# Mutating a helical minibinder against an NTF2 family protein

The target, a nuclear transport factor 2 (NTF2) family protein from Micrococcaceae: MDEENKDVIRRVYDLLAEGKLAEVMELFAPDAVWSMPGQNALTGEWRGRDAIMNELLPKIAEFSGSTFRATLIDVADGGEHSFALRRSQAERDGQSIDYLLCDVLRIEDGLIRSIQTYPWDARAQDAFWR

The starting minibinder, 87 residues long: MDEDLEEMEEELDELFAAADRFLDDDASRFLLRLIGNTYQQYQYAVSDGDPDGEEEAEYLYDQFKDLAEIFRKLLEKREERRERRRG

Predicted complex (target, then binder):
Amino acid sequence: MDEENKDVIRRVYDLLAEGKLAEVMELFAPDAVWSMPGQNALTGEWRGRDAIMNELLPKIAEFSGSTFRATLIDVADGGEHSFALRRSQAERDGQSIDYLLCDVLRIEDGLIRSIQTYPWDARAQDAFWR
Amino acid sequence: MDEDLEEMEEELDELFAAADRFLDDDASRFLLRLIGNTYQQYQYAVSDGDPDGEEEAEYLYDQFKDLAEIFRKLLEKREERRERRRG
């Protein structure tokens, strides 16, 4: 059970890194929510896998000129929530980011129901994605 | 203001003390460090006197409370699993 949730996390980030968005979509519940913190253009609750795939992810690619990379470092289970430690790298207008962050996920029946993203450097995230 | 900082510091101290026995992976160790870093950023925001600092402090306070609660649930679950193995 707990190992299955960690495998879902590994799979979704592998598929994202490979650009296999149709397969990524299948790992999200139809009503999944990705909550982005801070005060920037990504901030908010992206409600529904359609919004995540067709609004949030394309915006990340647009703002970073398709330079955004997420590297999964580790996954953990904590019962109600699962956790992903990842590194985010991107370049924009002569500026760059390179910081760690934690995704806090709820996974039910092998599908992602929610993701809450928490960057190590909130100020760097706000400045870059403004 | 001082009361919020003292409460957060006490909460952080409790989390570090409770976590010592249950953290054996990089993700959960990072989560605890992130909570500590959030507290530190909150300190900077409330001490700066910058009008934008009030809004940042409110956001950081909410983030601290959210992450601390999530981390407590993680510790509770790992403690339950550890106790079941002993029994």

The site centred on a largely hydrophobic stretch of the target's strands, including Phe83, Leu85, Cys102 and Tyr118, with Trp120 on an adjoining loop. Around it lay the target's Pro37–Gln39 loop, an acidic edge running from Asp74 to Glu80, and a helix bearing Ala122, Arg123 and Asp126. The binder laid its second and third helices across this surface.

All structures and effects described here are predictions from a structural model, plausible but never verified by experiment.

## Ala27Lys/Phe30His

Both positions lay on the binder's second helix, Ala27 against target Asp74 and Val75, and Phe30 among target Leu85, Leu100, Cys102 and Trp120. The mutant was predicted to be severely damaging and was dropped. It could not be placed reliably on the target, perhaps because a long charged chain and a polar ring suited this greasy surface poorly.

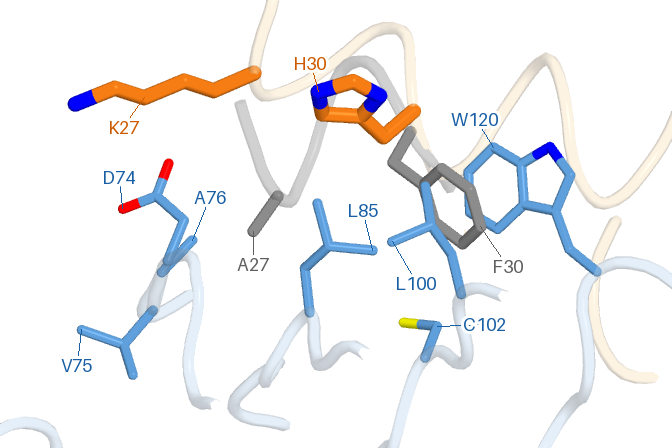
Phe30His and Ala27Lys near target Asp74, Leu85 and Trp120, with old side chains gray, new ones orange and target residues blue. Here and below, any dashes link polar atoms that lie close in one sampled model; only those that persist from model to model count as bonds in the text.

## Glu55Gln/Leu67Phe

On the third helix, Glu55 rested against target Gln39 and Leu67 against target Tyr118. Changing them was expected to reduce affinity, so the starting design stayed. Gln55 only grazed Gln39, and although Phe67 still met Tyr118, the binder shifted, possibly to accommodate the larger ring.

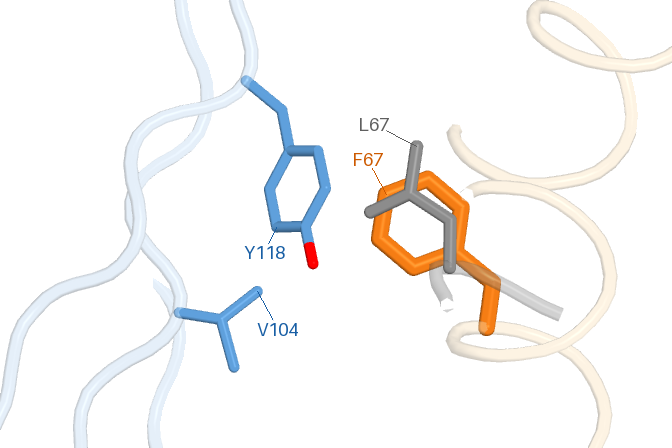
Leu67Phe with target Val104 and Tyr118.

## Leu34Asp/Gln41Lys

Leu34 lay against target Tyr118 and Trp120, while Gln41 hydrogen-bonded to the Trp120 backbone. This pair was predicted to be highly damaging and was discarded. No dependable binding mode emerged. Burying a carboxylate against aromatic rings is costly, and a lysine near target Arg123 may have added repulsion.

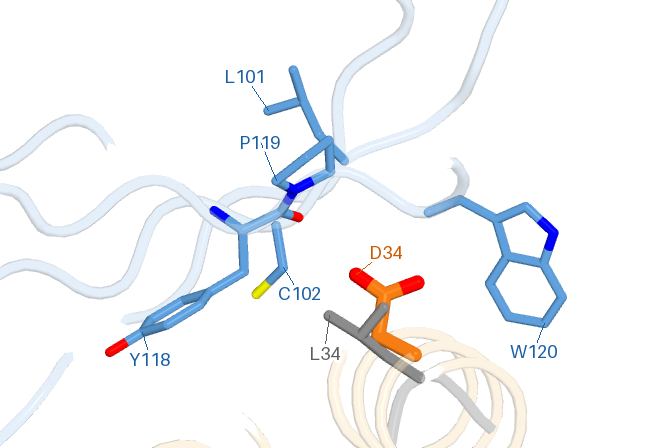
Leu34Asp, overlaid on the earlier design's pose, with target Cys102, Tyr118 and Trp120.

## Gln41Glu/Tyr59Met

Here Gln41, the partner of the target's Trp120 backbone, changed alongside Tyr59, which lay on target Pro37 and Gly38 and hydrogen-bonded to the Gly38 backbone. The mutations were predicted to be tolerated, without gain, and were not kept. Glu41 formed a salt bridge with target Arg123, which may have offset lost backbone hydrogen bonds and Met59's faint contact with target Gln39.

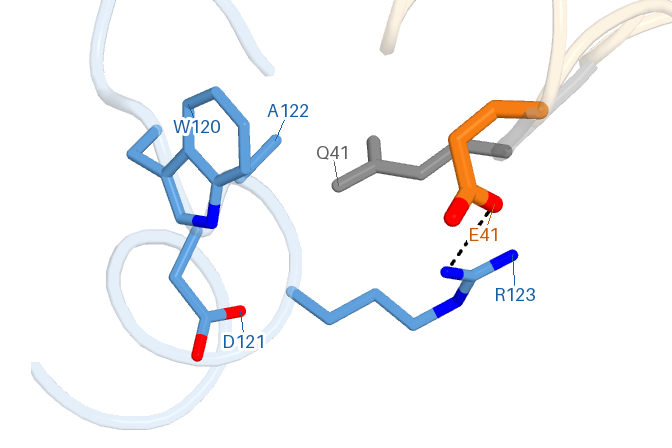
Gln41Glu with target Trp120, Ala122 and Arg123.

## Ala27Ser/Phe30Asn

Small polar residues replaced Ala27, beside target Asp74 and Val75, and Phe30, in the hydrophobic patch around target Leu85. Affinity was expected to fall, and the mutant was set aside. Ser27 added a hydrogen bond to Asp74, but Asn30 retained only Leu85. The new bond probably could not repay the loss of nonpolar surface.

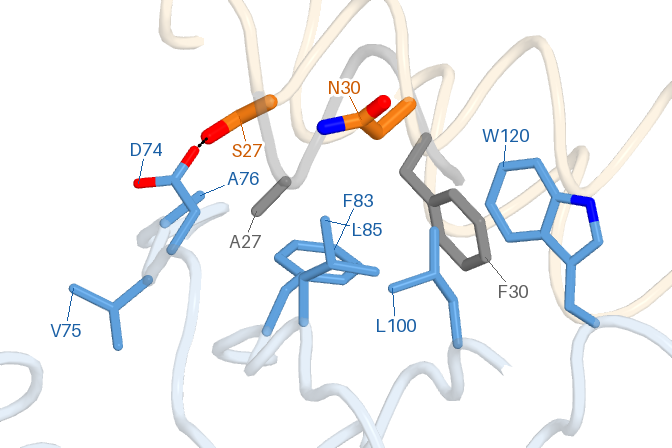
Phe30Asn and Ala27Ser with target Asp74, Phe83, Leu85 and Trp120.

## Glu56Asp/Lys73Tyr

Glu56 formed a salt bridge with target Arg123, and Lys73 one with target Glu80. Their replacement was predicted to be damaging and went no further. Asp56 preserved its bridge, whereas Tyr73 merely leaned on target Gly79 and Glu80. The lost charge pair was the likelier cause, although the shorter acid may have contributed.

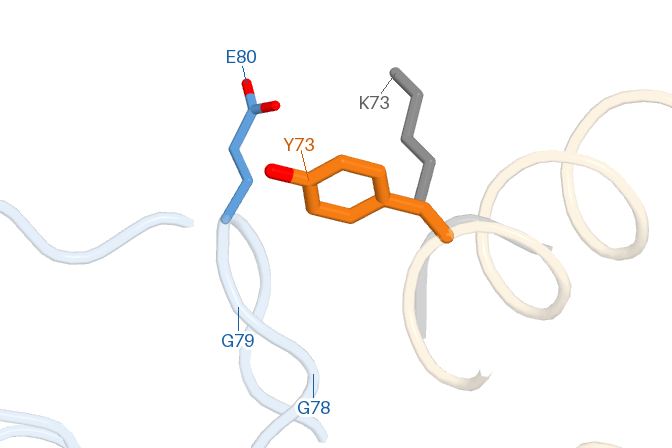
Lys73Tyr with target Gly78, Gly79 and Glu80.

## Ser28Trp/Tyr59Leu

Ser28 just brushed target Ala76, and Tyr59 lay along target Pro37 and Gly38. The mutant was expected to reduce affinity, leaving the running best unchanged. Trp28 found no lasting partner, Leu59 moved to target Gln39, and the binder shifted. Since methionine at 59 had been tolerated in another pairing, losing the tyrosine may not have been the whole explanation.

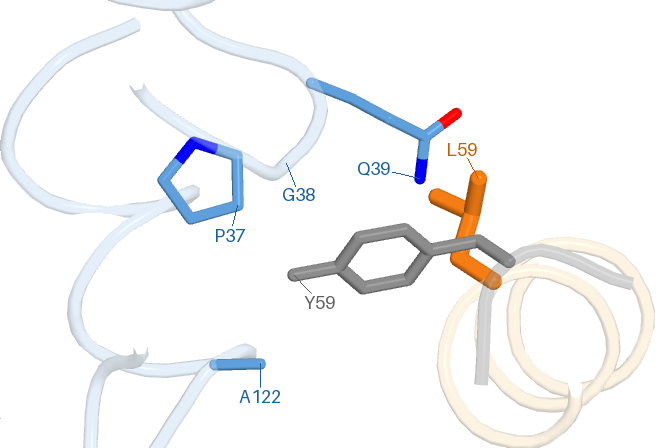
Tyr59Leu with target Pro37, Gly38, Gln39 and Ala122.

## Glu55Arg/Gln63Asp

Glu55, touching target Gln39, became basic, and Gln63, touching target Tyr118, became acidic. The combination was predicted to be advantageous and became the running best. Arg55 hardly reached Gln39 and Asp63 stayed on Tyr118, so their own contacts explained little. Elsewhere, binder Gln41 gained a hydrogen bond to the target's Ala122 backbone, and binder Tyr59 one to target Asp126. Better seating against that helix may have been the benefit.

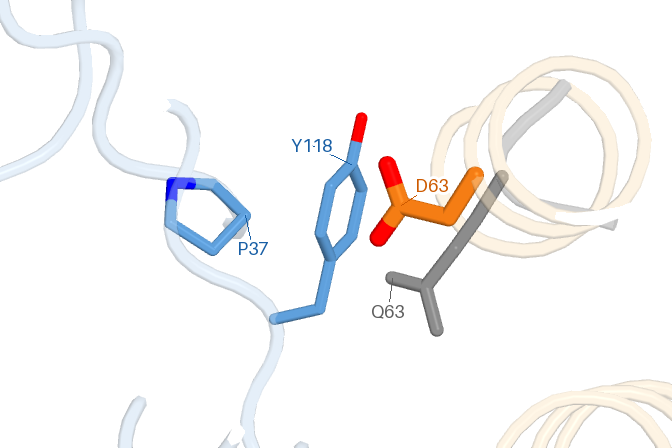
Gln63Asp with target Pro37 and Tyr118.

## Leu31Met/Tyr59Pro

Leu31 sat on target Phe83, while Tyr59 now touched target Gly38, Gln39 and Ala122 and bonded to Asp126. A steep reduction in affinity was expected, and the mutant was dropped. Met31 kept Phe83, but Pro59 made no persistent contact, and binder Gln41 lost its bond to Ala122. Proline, which lacks a backbone amide hydrogen, probably distorted the third helix as well.

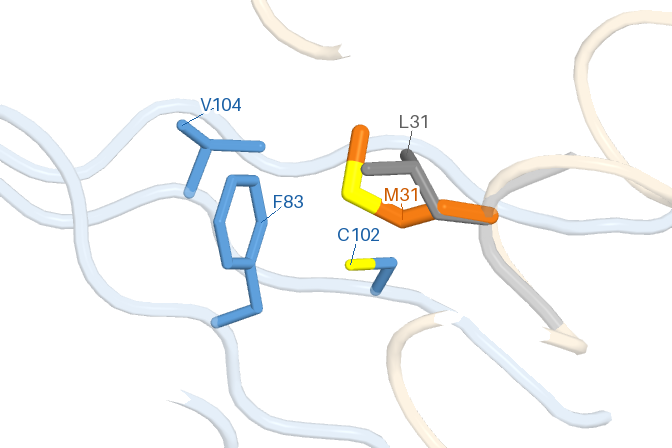
Leu31Met with target Phe83, Cys102 and Val104.

## Phe30Ile/Asp66Gln

Phe30 occupied the patch formed by target Leu85, Leu100, Cys102 and Trp120, and Asp66 only skimmed target Gln116 and Tyr118. These mutations were expected to enhance affinity and joined the running best. Ile30 settled against target Asp74 and Phe83, and Gln66 hydrogen-bonded to Tyr118.

On the binder, Ala27 also reached target Phe83, Leu34 reached Cys102 and Gln41 bonded to the Pro119 backbone, while Asp25 and Asp26 left target Asp74, giving up a hydrogen bond but also like-charge repulsion. A smaller, still hydrophobic residue may have let the helix sit better, though neither mutation was tested alone.

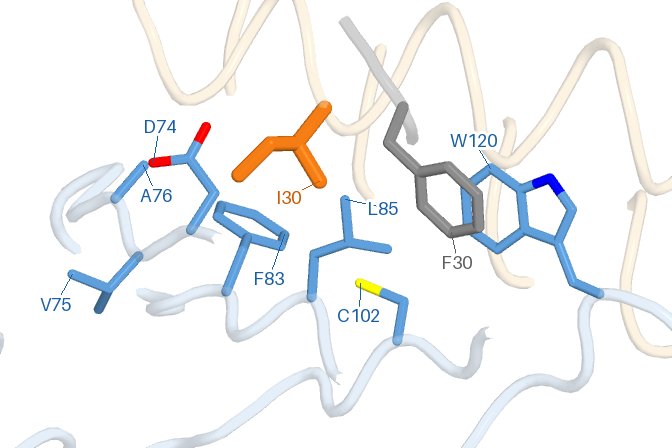
Phe30Ile with target Asp74, Phe83, Leu85 and Trp120.

## Leu34Ala/Arg55Ser

Leu34 now touched target Cys102, Tyr118 and Trp120, and Arg55 made glancing contact with target Gln39. Shortening both was predicted to be tolerated, but offered nothing to carry forward. Ala34 gave up Tyr118 yet held the other residues, and Ser55 hydrogen-bonded to Gln39. A small nonpolar side chain apparently sufficed at 34.

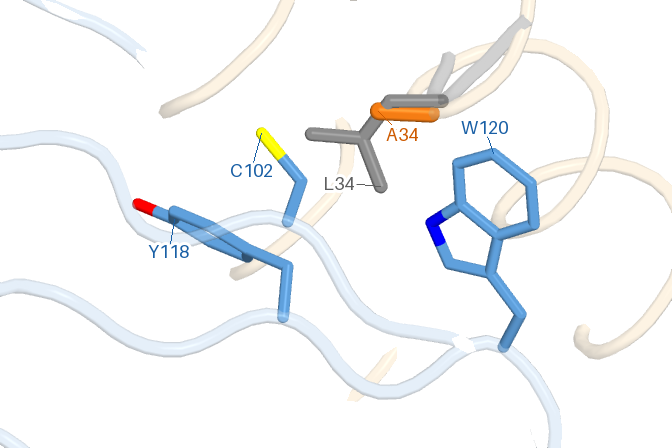
Leu34Ala with target Cys102, Tyr118 and Trp120.

## Glu56Ile/Leu74Tyr

Glu56 was paired with target Arg123, and binder Leu74 rested on target Gly78. Expected affinity was essentially unchanged, as was the running best. Ile56 lay against Arg123 without a salt bridge, and Tyr74 remained on Gly78. A new bridge from binder Arg55 to target Asp126 may have compensated.

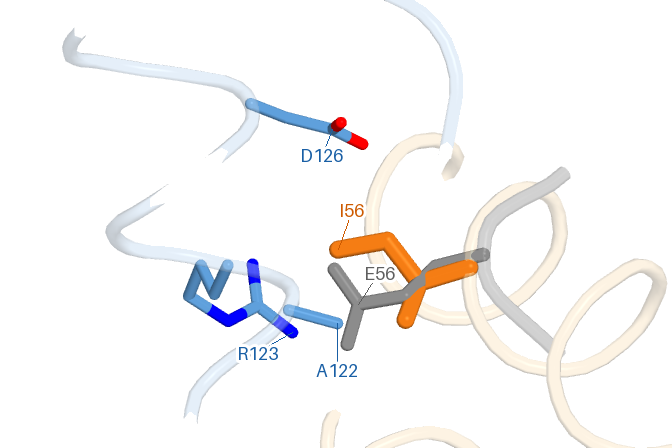
Glu56Ile with target Ala122, Arg123 and Asp126.

## Asn37Gln/Glu56Gln

Binder Asn37 lay against target Trp120, and Glu56 bridged to target Arg123. Glutamine at both was predicted to be tolerated, though not adopted. Gln37 bonded to the Trp120 backbone as binder Gln41 let go of it, and Gln56 bonded to target Asp126 instead of Arg123. The polar contacts seemed to have been traded about evenly.

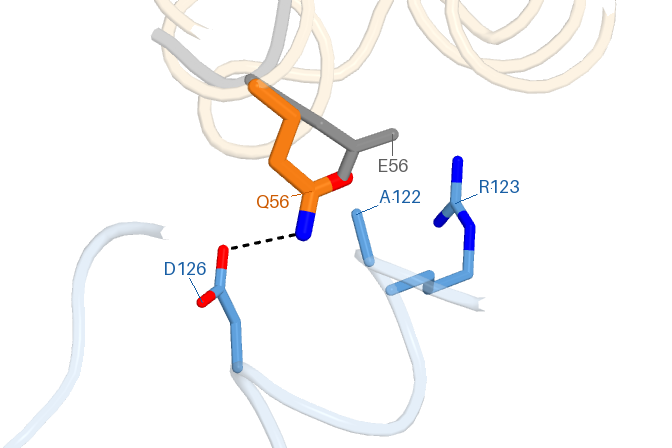
Glu56Gln with target Ala122, Arg123 and Asp126.

## Leu60Phe/Asp63Leu

Leu60 scarcely reached target Ala122, and Asp63 lay against target Tyr118. This mutant was expected to reduce affinity sharply and was discarded. Phe60 contacted Ala122 and Leu63 kept Tyr118, but binder Tyr59 lost Ala122 and its bond to target Asp126, returning toward target Pro37 and Gly38. Either crowding by the ring or removal of the aspartate could have undone the earlier seating.

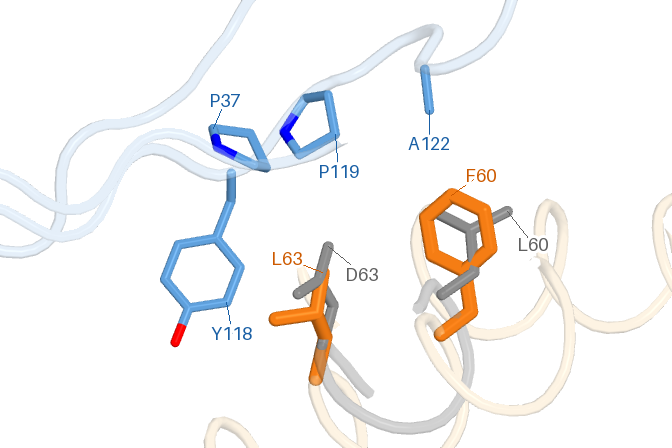
Asp63Leu and Leu60Phe with target Pro37, Tyr118 and Ala122.

## Ala27Gly/Leu74Phe

Ala27 touched target Phe83, and Leu74 touched target Gly78. The changes were predicted to be neutral and were not retained. Gly27 lost Phe83 while Phe74 picked it up, and binder Asp26 formed a salt bridge with target Lys6, so gains plausibly balanced losses.

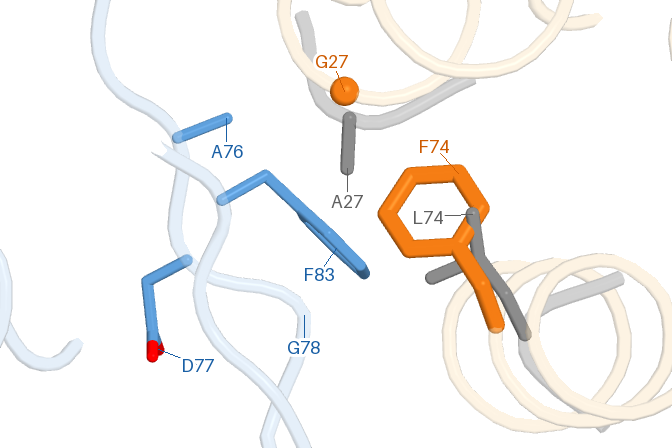
Leu74Phe and Ala27Gly with target Ala76, Gly78 and Phe83.

## Leu74His/Arg78Lys

Binder Leu74 lay on target Gly78, and binder Arg78 hydrogen-bonded to the backbone of target Asp77. No clear change in affinity was expected, and the running best stood. His74 stayed on Gly78, Lys78 had no consistent partner, and binder Lys77 bridged to target Glu80. This edge of the interface appeared forgiving.

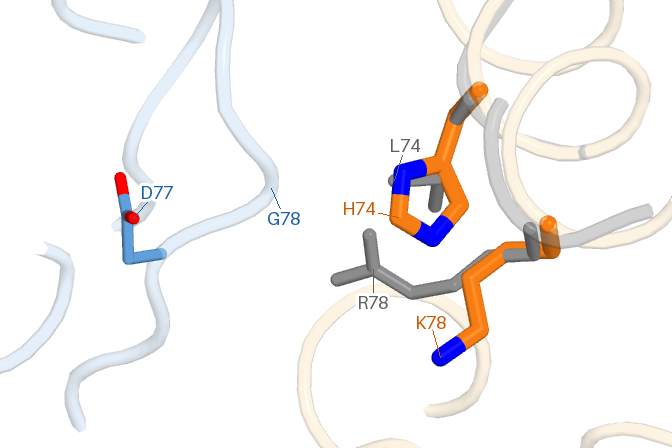
Leu74His and Arg78Lys with target Asp77 and Gly78.

## Leu34Ala/Asp63Asn

Leu34, against target Cys102, Tyr118 and Trp120, was shortened, and Asp63, against Tyr118, became its amide. Both together were predicted to be tolerated, with no advantage to keep. Ala34 again held Cys102 and Trp120, and Asn63 stayed on Tyr118, suggesting that a negative charge at 63 was not essential.

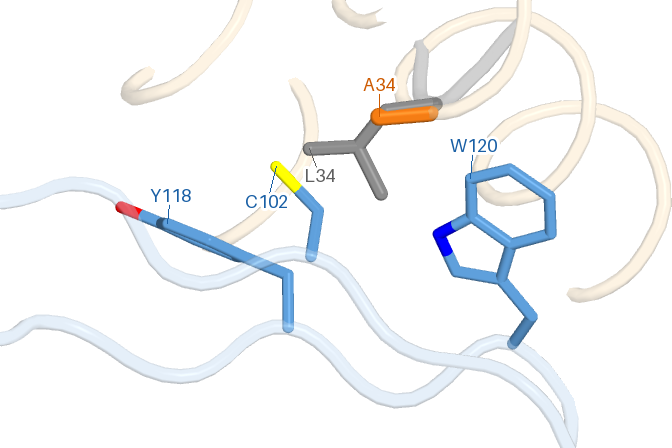
Leu34Ala beside target Cys102, Tyr118 and Trp120.

## Leu34Ala/Asp48Ile

The same truncation of Leu34, beside target Cys102, Tyr118 and Trp120, accompanied a change at Asp48, which formed a salt bridge with target Arg123. Predicted affinity held roughly level, and the mutant was not kept. Ala34 behaved as before, and Ile48 only grazed Arg123. That bridge seemed dispensable, perhaps because binder Glu56 was still available to the arginine.

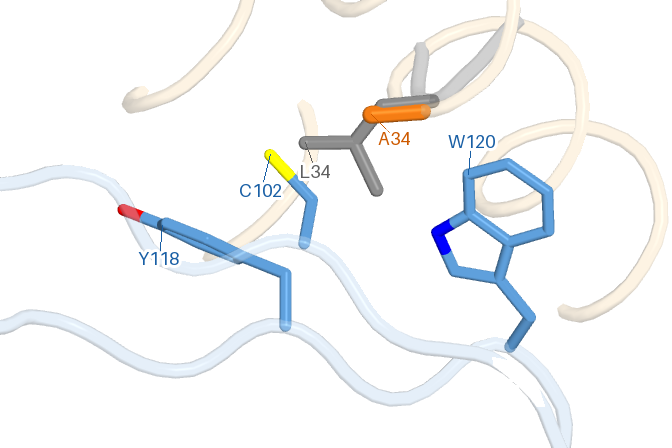
Leu34Ala and the neighbouring target Cys102, Tyr118 and Trp120.

## Phe30Ile/Glu55Arg/Gln63Asp/Asp66Gln

The best design overall carried these four mutations. It was predicted to be far better than the start, with a confidently modelled interface.

Its sequence: MDEDLEEMEEELDELFAAADRFLDDDASRILLRLIGNTYQQYQYAVSDGDPDGEREAEYLYDDFKQLAEIFRKLLEKREERRERRRG

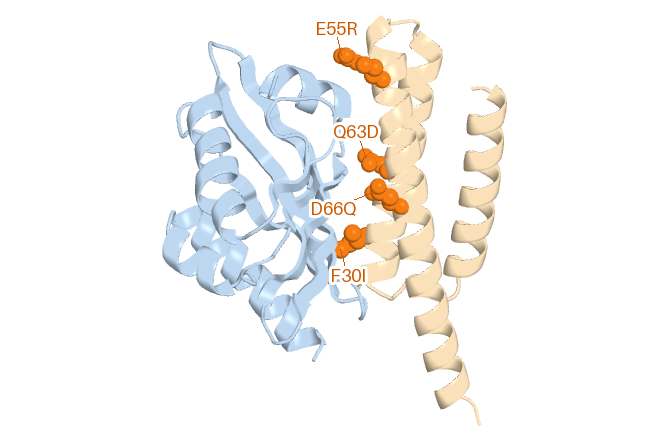
The final complex, with the target pale blue, the binder pale orange and side chains differing from the start as orange spheres.

## What this target wants from a binder

The predictions favored a nonpolar face over target Phe83, Cys102, Tyr118 and Trp120, supplied by binder positions 27, 30, 31, 34, 67 and 70. Larger was not necessarily better: isoleucine served at 30, and alanine was tolerated at 34. Mutants with polar residues at 30, aspartate at 34 or phenylalanine at 67 fared worse, although each carried a second change.

Around that core, the predictions favored hydrogen bonds, from Gln41 to the target backbone at Pro119, Trp120 and Ala122, from Tyr59 to target Asp126, and from Gln66 to target Tyr118. A short polar residue, aspartate or asparagine, suited position 63. They disfavored proline at 59 and added hydrophobic bulk at 60 and 63 together, both of which cost the bond to Asp126.

The rim was more permissive. Binder positions 48, 55, 56, 74 and 78 accepted substitutions, and either salt bridge to target Arg123 could be given up, though a lysine at 73 near target Glu80 may be worth retaining.